Nanobody designs against a bacterial class IV aminotransferase

Target aminotransferase: MIAVSPPPPPFADAPRLQLQSYAREAAHLKHVATFGLIHARRAARAAGFDDALFVDSEGRISEGSLWNIGFVKGDDVIWPQAPMLAGVAQALVERGLSDAGMTGRTEPVRVADLALFDGAFLCNSATPACAIAAIGERAFTMAPGLIDRLQRAWASNPVQPL

Starting nanobody, numbered sequentially along the chain: QVQLQESGGGLVQAGGSLRLSCTVSGRTGDGDQLGWFRQAAGKGREFVAAMLWSYGLTYHTDSVKGRFTISKDSAKNTMYLQMNSLKPEDTAVYYCAHRKEYRESDDPSDWSNWGQGTQVTVSS

Predicted starting complex, target first:
């Protein structure tokens, strides 16, 4: 009998993220590969959040367990500068930003500066752009229509002529 | 000006539990950290645990992992240190401390605005 595992549940609404120290989690698990990410997600869910968001010892945001994060300030999308590779969904959103009247850039994003952003979203292969409801206890409110603009940026790639 | 007031110290037998409180007054910013340090007789201040106040990110020293839990009640502006499975080595004056910018640090000189301290004594 071939057992088929269920697909991961979709985020019901905008997820709430728990900040976790990447250096402490890496030391605890010895290795930071996929095993460390699964452990972090389970810990976040046990604490009443939907997923984990990593922060290095210098206070810089990196990424989540199975997705990339982007921040919005005006018409700018800011991707956190991190050692991990950007996923395909992030690349598709970035590539289409100009068609949505937006500009993307990659730079360090510090926890201390999170209040300066108008909103935050995640992206992965299952979710082209999903608003983030909170990081820790801090709520985020995306301006109306921003998620639709980001989803249109993502969507502009599959049908865009060469 | 952030001001800090510790409470909850006392005498407890080894293996027991104690919860410390740190009440925070004054204005805090999004990047502010609150932390617990302790000082045993004849020693320097030793880092125990810290929390990024607005976001709930926590970290702690290895020696208390699994025994101590840092938490907060935002409505009461109070940080807690729940100490379980206490050992005589945990005997110290416990201090609440504050710093304005997040960076993980176990160095007391990186922290400002200290409370008065609360004595915890663990008898064998």
């Amino acid at each position: 009998m071939i057992a088929v595992s269920p697909p991961p549940p979709p985020f019901a609404d905008a997820p709430r993220l728990q900040l976790q120290s990447y250096a402490r989690e890496a030391a605890h698990l010895k290795h930071v590969a996929t095993f460390g990410l699964i452990h972090a997600r389970r810990a976040a869910r046990a604490a009443g959040f939907d997923d984990a968001l990593f922060v290095d010892s210098e206070g810089r945001i990196s990424e989540g367990s199975l997705w990339n994060i982007g921040f919005v300030k005006g018409d700018d999308v800011i991707w956190p500068q991190a050692p991990m590779l950007a996923g395909v969904a992030q690349a598709l959103v970035e590539r289409g930003l100009s068609d949505a009247g937006m500009t993307g850039r990659t730079e360090p994003v510090r926890v201390a500066d999170l209040a300066l952003f108008d909103g935050a979203f995640l992206c992965n292969s299952a979710t082209p752009a999903c608003a983030i409801a909170a990081i820790g206890e801090r709520a985020f409110t995306m301006a109306p229509g921003l998620i639709d603009r980001l989803q249109r940026a993502w969507a502009s790639n599959p049908v865009q002529p060469l | 000006q952030v001001q800090l007031q510790e409470s909850g110290g006392g005498l407890v037998q080894a293996g027991g539990s104690l919860r410390l409180s740190c009440t925070v007054s004054g204005r805090t910013g999004d990047g502010d950290q609150l932390g617990w340090f302790r000082q045993a007789a004849g020693k320097g201040r030793e880092f125990v645990a810290a929390m990024l106040w607005s976001y709930g990110l926590t970290y702690h020293t290895d020696s208390v992992k699994g025994r101590f839990t840092i938490s907060k009640d935002s409505a009461k502006n109070t940080m807690y240190l729940q100490m379980n499975s206490l050992k005589p080595e945990d005997t110290a004056v416990y201090y609440c401390a504050h710093r304005k910018e997040y960076r993980e640090s176990d160095d007391p000189s990186d922290w400002s605005n200290w409370g008065q301290g609360t004595q915890v004594t663990v008898s064998s």

All structures and binding outcomes here were computed, and none was measured.

1. L57Y replaced a CDR2 leucine that lay against target L19, Q20, S21 and V55. Edited this way, the binder was predicted to bind far less strongly. No reliable pose emerged, suggesting that this patch had too little room for an aromatic ring.

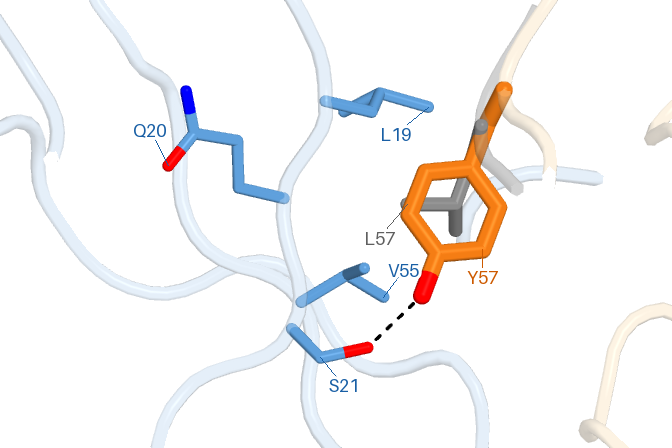
L57Y beside target L19, Q20, S21 and V55, with the old side chain gray, the new one orange and target residues blue. Dashes in these pictures mark polar contacts in a single prediction; the text counts only contacts that most of the models share.

2. R103N changed a CDR3 arginine that rested on target E58. Predicted engagement of the target waned sharply, and the complex was uncertain. Asparagine probably lacked the reach and positive charge that suited the glutamate.

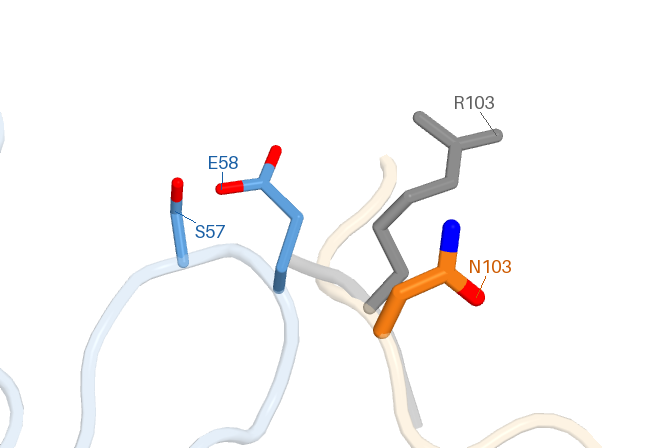
R103N with target S57 and E58.

3. Q33T/W53L altered a CDR1 and a CDR2 residue, neither in steady contact with the target. With both mutations, the modelled binder held the target more firmly, and this became the parent sequence. Neither new residue made a lasting contact, so the contacts did not explain the gain.

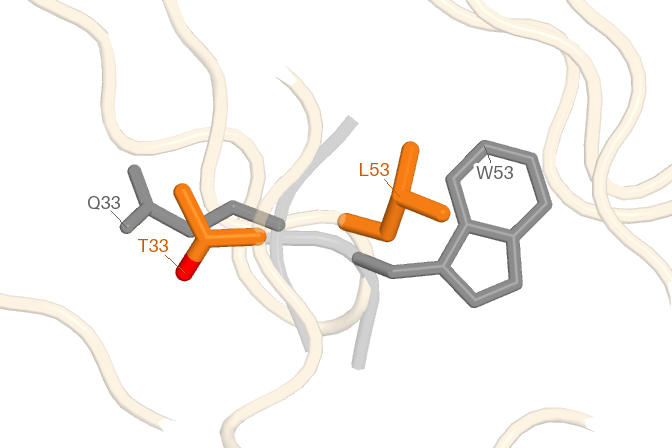
Q33T/W53L, with no target residue near enough to draw.

4. D30E/L57Y/Y102R changed the CDR1 aspartate that formed a salt bridge with target R138, the leucine on target L19, Q20, S21 and V55, and the CDR3 tyrosine against target G59. This binder was expected to bind much less strongly. It could not be placed with confidence. L57Y had been damaging alone and may have sufficed here, leaving the other two effects unknown.

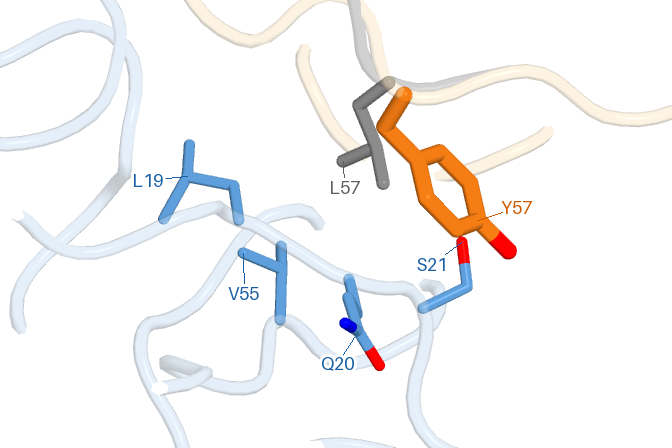
L57Y overlaid on the parent's pose, with target L19, Q20, S21 and V55.

5. D30L put a hydrophobic side chain in place of the aspartate paired with target R138. Computed engagement fell steeply, with no dependable pose. In this parent sequence, leucine apparently could not make up for the lost salt bridge.

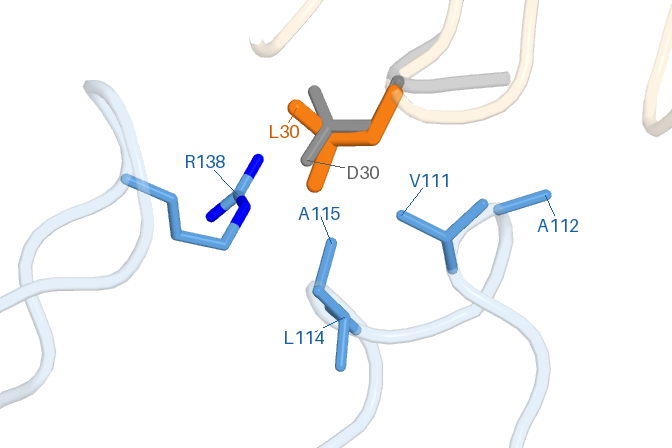
D30L overlaid on the parent's pose, near target L114, A115 and R138.

6. S54T/L57V/E104T replaced a serine that grazed target E137, the leucine on target L19, Q20, S21 and V55, and a CDR3 glutamate. That glutamate hydrogen-bonded to target S21 and lay against target S57, sharing a backbone hydrogen bond with it. The binder was predicted to hold the target far less firmly, and its placement was unresolved. All three new side chains branch near the backbone, which may have strained the loops, but none was tested alone.

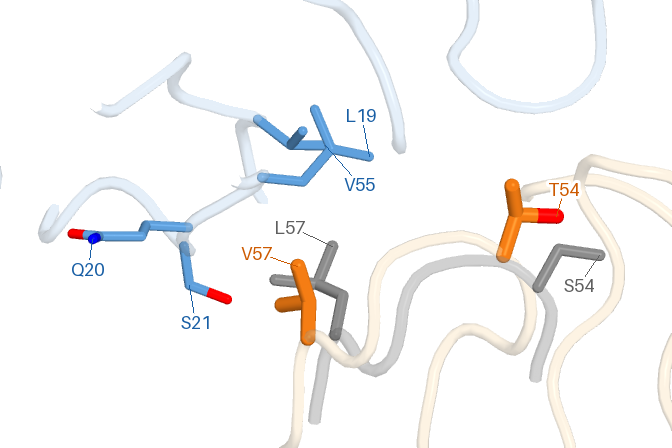
S54T/L57V overlaid on the parent's pose, with target L19, Q20, S21 and V55.

7. G31L/E104Y enlarged a CDR1 glycine that brushed target A112 and replaced the glutamate bonded to target S21 and S57. So edited, the binder was expected to bind far more weakly. No trustworthy complex resulted, and added bulk at either position could have been responsible.

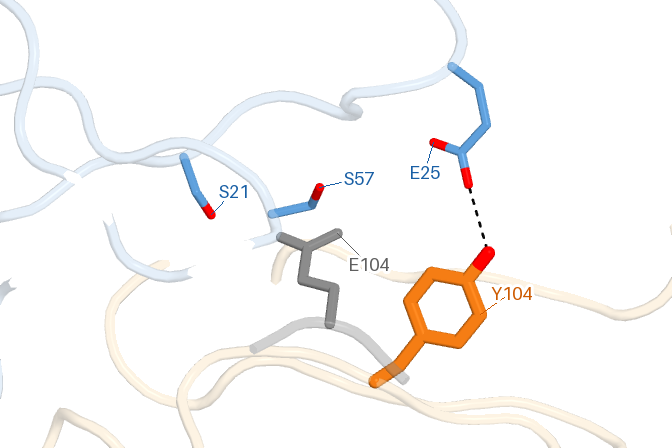
E104Y with target S21, E25 and S57.

8. Y102L exchanged the tyrosine on target G59 for leucine. Modelled engagement dropped greatly, leaving no clear binding mode. Glycine leaves the backbone exposed, and a flat ring probably covered that surface better than a branched side chain could.

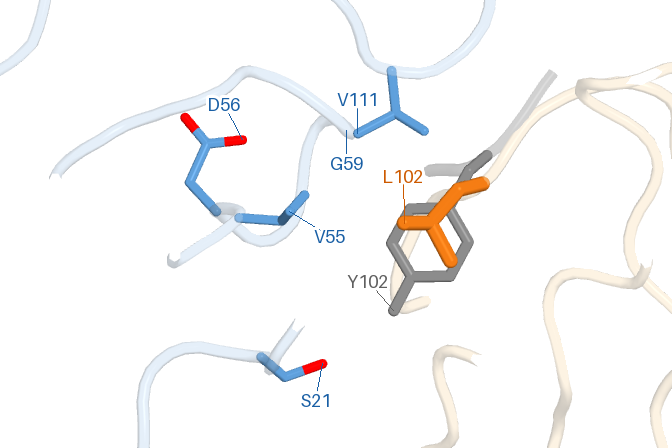
Y102L with target V55, D56, G59 and V111.

9. D30L/D32S/Y55M changed the aspartate paired with target R138, another aspartate without a steady contact, and a CDR2 tyrosine. The tyrosine touched target L19, V111, L114, I135 and R138 and hydrogen-bonded to the last. With these mutations, the binder was predicted to hold the target more firmly, and it became the parent sequence. L30 now lay against target L114, A115 and R138, and M55 against target L19, V111, I135 and G136. Binder L57 lost contact with target V55, and binder S74 lost its hydrogen bond to target E137. Since D30L alone had fared badly, its value depended on context. Perhaps flexible methionine made room for leucine at target L114 and R138.

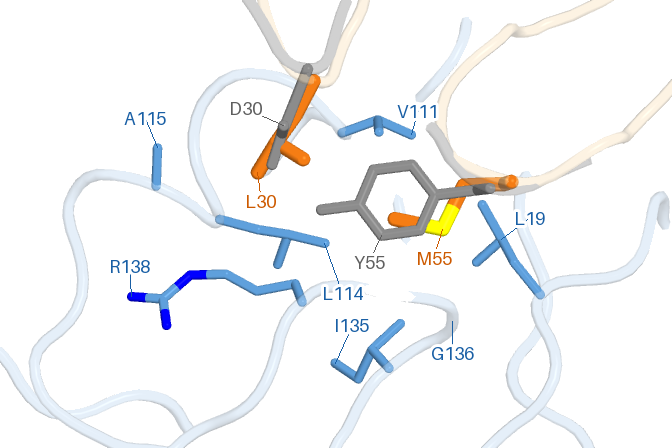
D30L/Y55M among target L19, V111, L114, A115, I135, G136 and R138.

10. R103Y substituted a ring for the arginine on target E58. This binder was expected to bind less strongly. Y103 still touched that glutamate, but binder E104 lost its hydrogen bond to target S21. Tyrosine seemingly supplied the packing without the charge attraction.

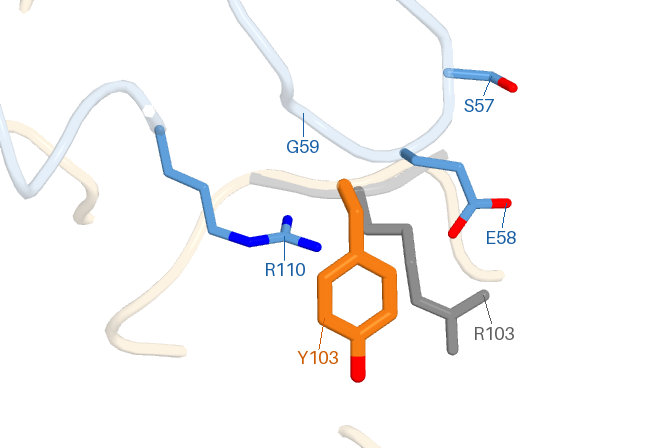
R103Y with target S57, E58, G59 and R110.

11. L52I/E104R reshaped the CDR2 leucine on target V111 and reversed the charge of the glutamate bonded to target S21 and S57. Predicted engagement weakened severely, and no convincing pose remained. The charge reversal seemed the likelier cause, although the two mutations were not separated.

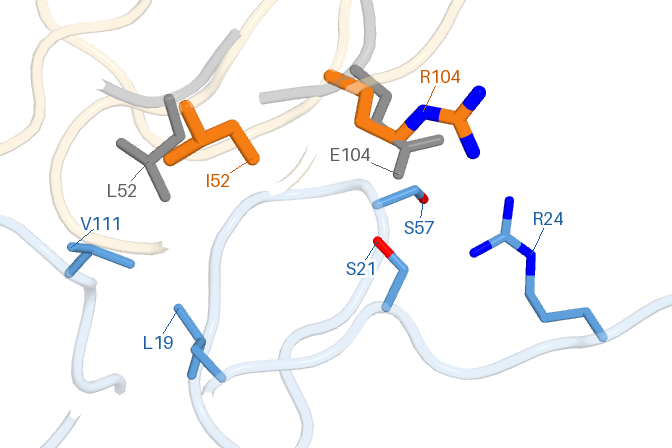
L52I/E104R overlaid on the parent's pose, with target S21, R24, S57 and V111.

12. G31F added a ring at the glycine that lightly touched target V111 and A112. The modelled binder held the target much less firmly and had no well-defined position. As may have happened with G31L, the side chain probably crowded the target helix or disturbed a loop shape that needed glycine.

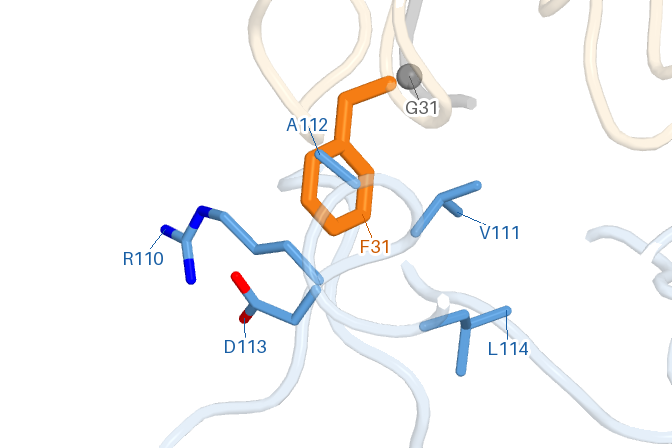
G31F overlaid on the parent's pose, beside target R110 through L114.

13. L30F/M55L changed the leucine on target L114, A115 and R138 and the methionine on target L19, V111, I135 and G136. The edited binder was predicted to bind less strongly. F30 added target A112, while L55 touched only target L19 and R138. Binder L57 regained target L19 and V55, and binder Y102 traded target V55 for V111. Losing methionine's reach may have outweighed the added contacts, though phenylalanine could also have contributed.

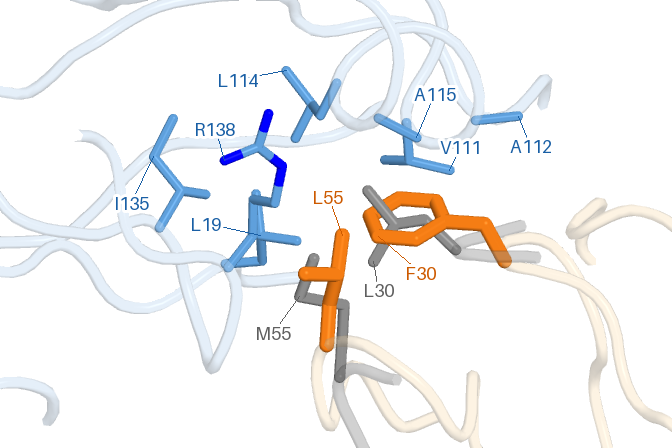
L30F/M55L among target L19, V111, A112, L114, A115, I135 and R138.

14. S32D restored the original aspartate at a CDR1 position with no steady target contact. Computed engagement persisted about unchanged, and the parent sequence kept serine. D32 made no lasting contact either, suggesting that the gain in design 9 came from D30L/Y55M.

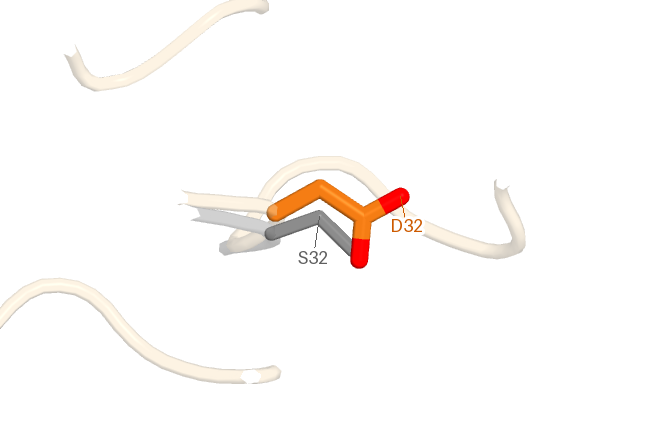
S32D, with no target residue near enough to draw.

15. Y59R replaced a CDR2 tyrosine that had no stable partner on the target. With it, the binder was predicted to hold the target more firmly, and this became the parent sequence. R59 also lacked a stable partner, so direct contacts offered no explanation.

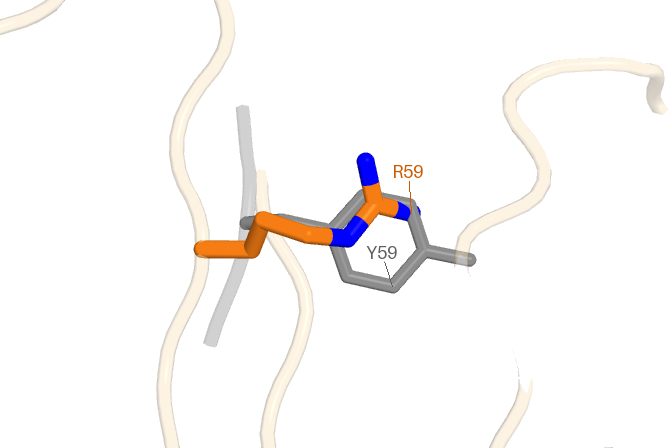
Y59R, with no target residue close enough to show.

16. E101Y changed a CDR3 glutamate that lay against target R110 and A112 and hydrogen-bonded to the backbone of target V111 and A112. Predicted engagement waned drastically, without a reliable pose. The carboxylate probably capped exposed backbone amides at the start of the target helix, a role poorly suited to tyrosine.

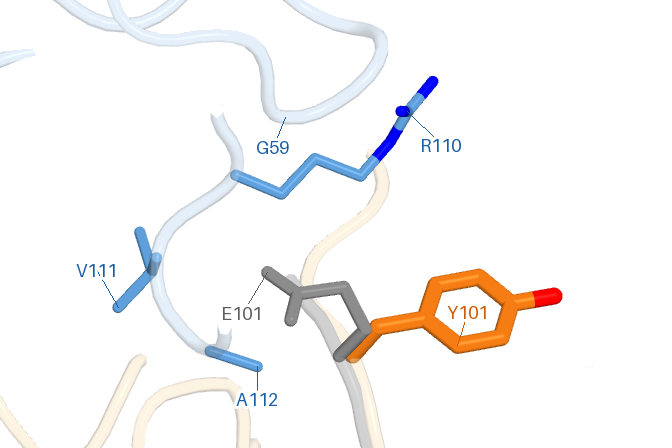
E101Y overlaid on the parent's pose, with target G59, R110, V111 and A112.

Design 15 was the best overall, carrying D30L/D32S/Q33T/W53L/Y55M/Y59R. It was predicted to bind far more strongly than the starting nanobody, through a confidently modelled interface.

Final sequence: QVQLQESGGGLVQAGGSLRLSCTVSGRTGLGSTLGWFRQAAGKGREFVAAMLLSMGLTRHTDSVKGRFTISKDSAKNTMYLQMNSLKPEDTAVYYCAHRKEYRESDDPSDWSNWGQGTQVTVSS

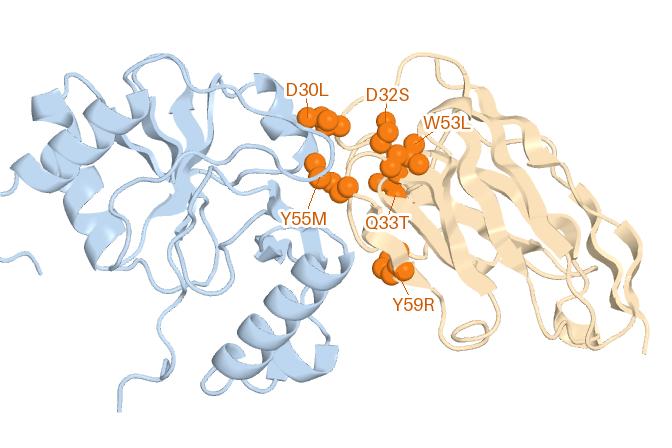
The final complex, with the target pale blue, the binder pale orange and side chains changed from the start as orange spheres.

The predictions favored a hydrophobic center around target V111, touched by binder L30, L52 and M55. L30 also covered target L114, A115 and R138, while M55 reached target L19 and I135. Leucine at binder position 30 was favored only alongside methionine at 55. Nearby, binder L57 suited target Q20 and S21, and the aromatic ring of binder Y102 suited target V55 and G59.

Polar contacts surrounded this center. In CDR3, the predictions favored E101 for the target helix backbone, R103 for a salt bridge to target E58, and E104 against target S57, although E104 was never changed alone. Target E137 formed a backbone hydrogen bond with binder S54 and a salt bridge with binder K72. Binder T33 and L53 as a pair, and R59 alone, were also favored despite making no steady contact.

The predictions argued against bulk at binder G31, tyrosine at 57 or 101, loss of the ring at 102, loss of the positive charge at 103, and the L30F/M55L pair. Every design that altered binder residues 101 to 104 fared worse, so the favored approach was to preserve that stretch and refine the CDR1 and CDR2 packing together.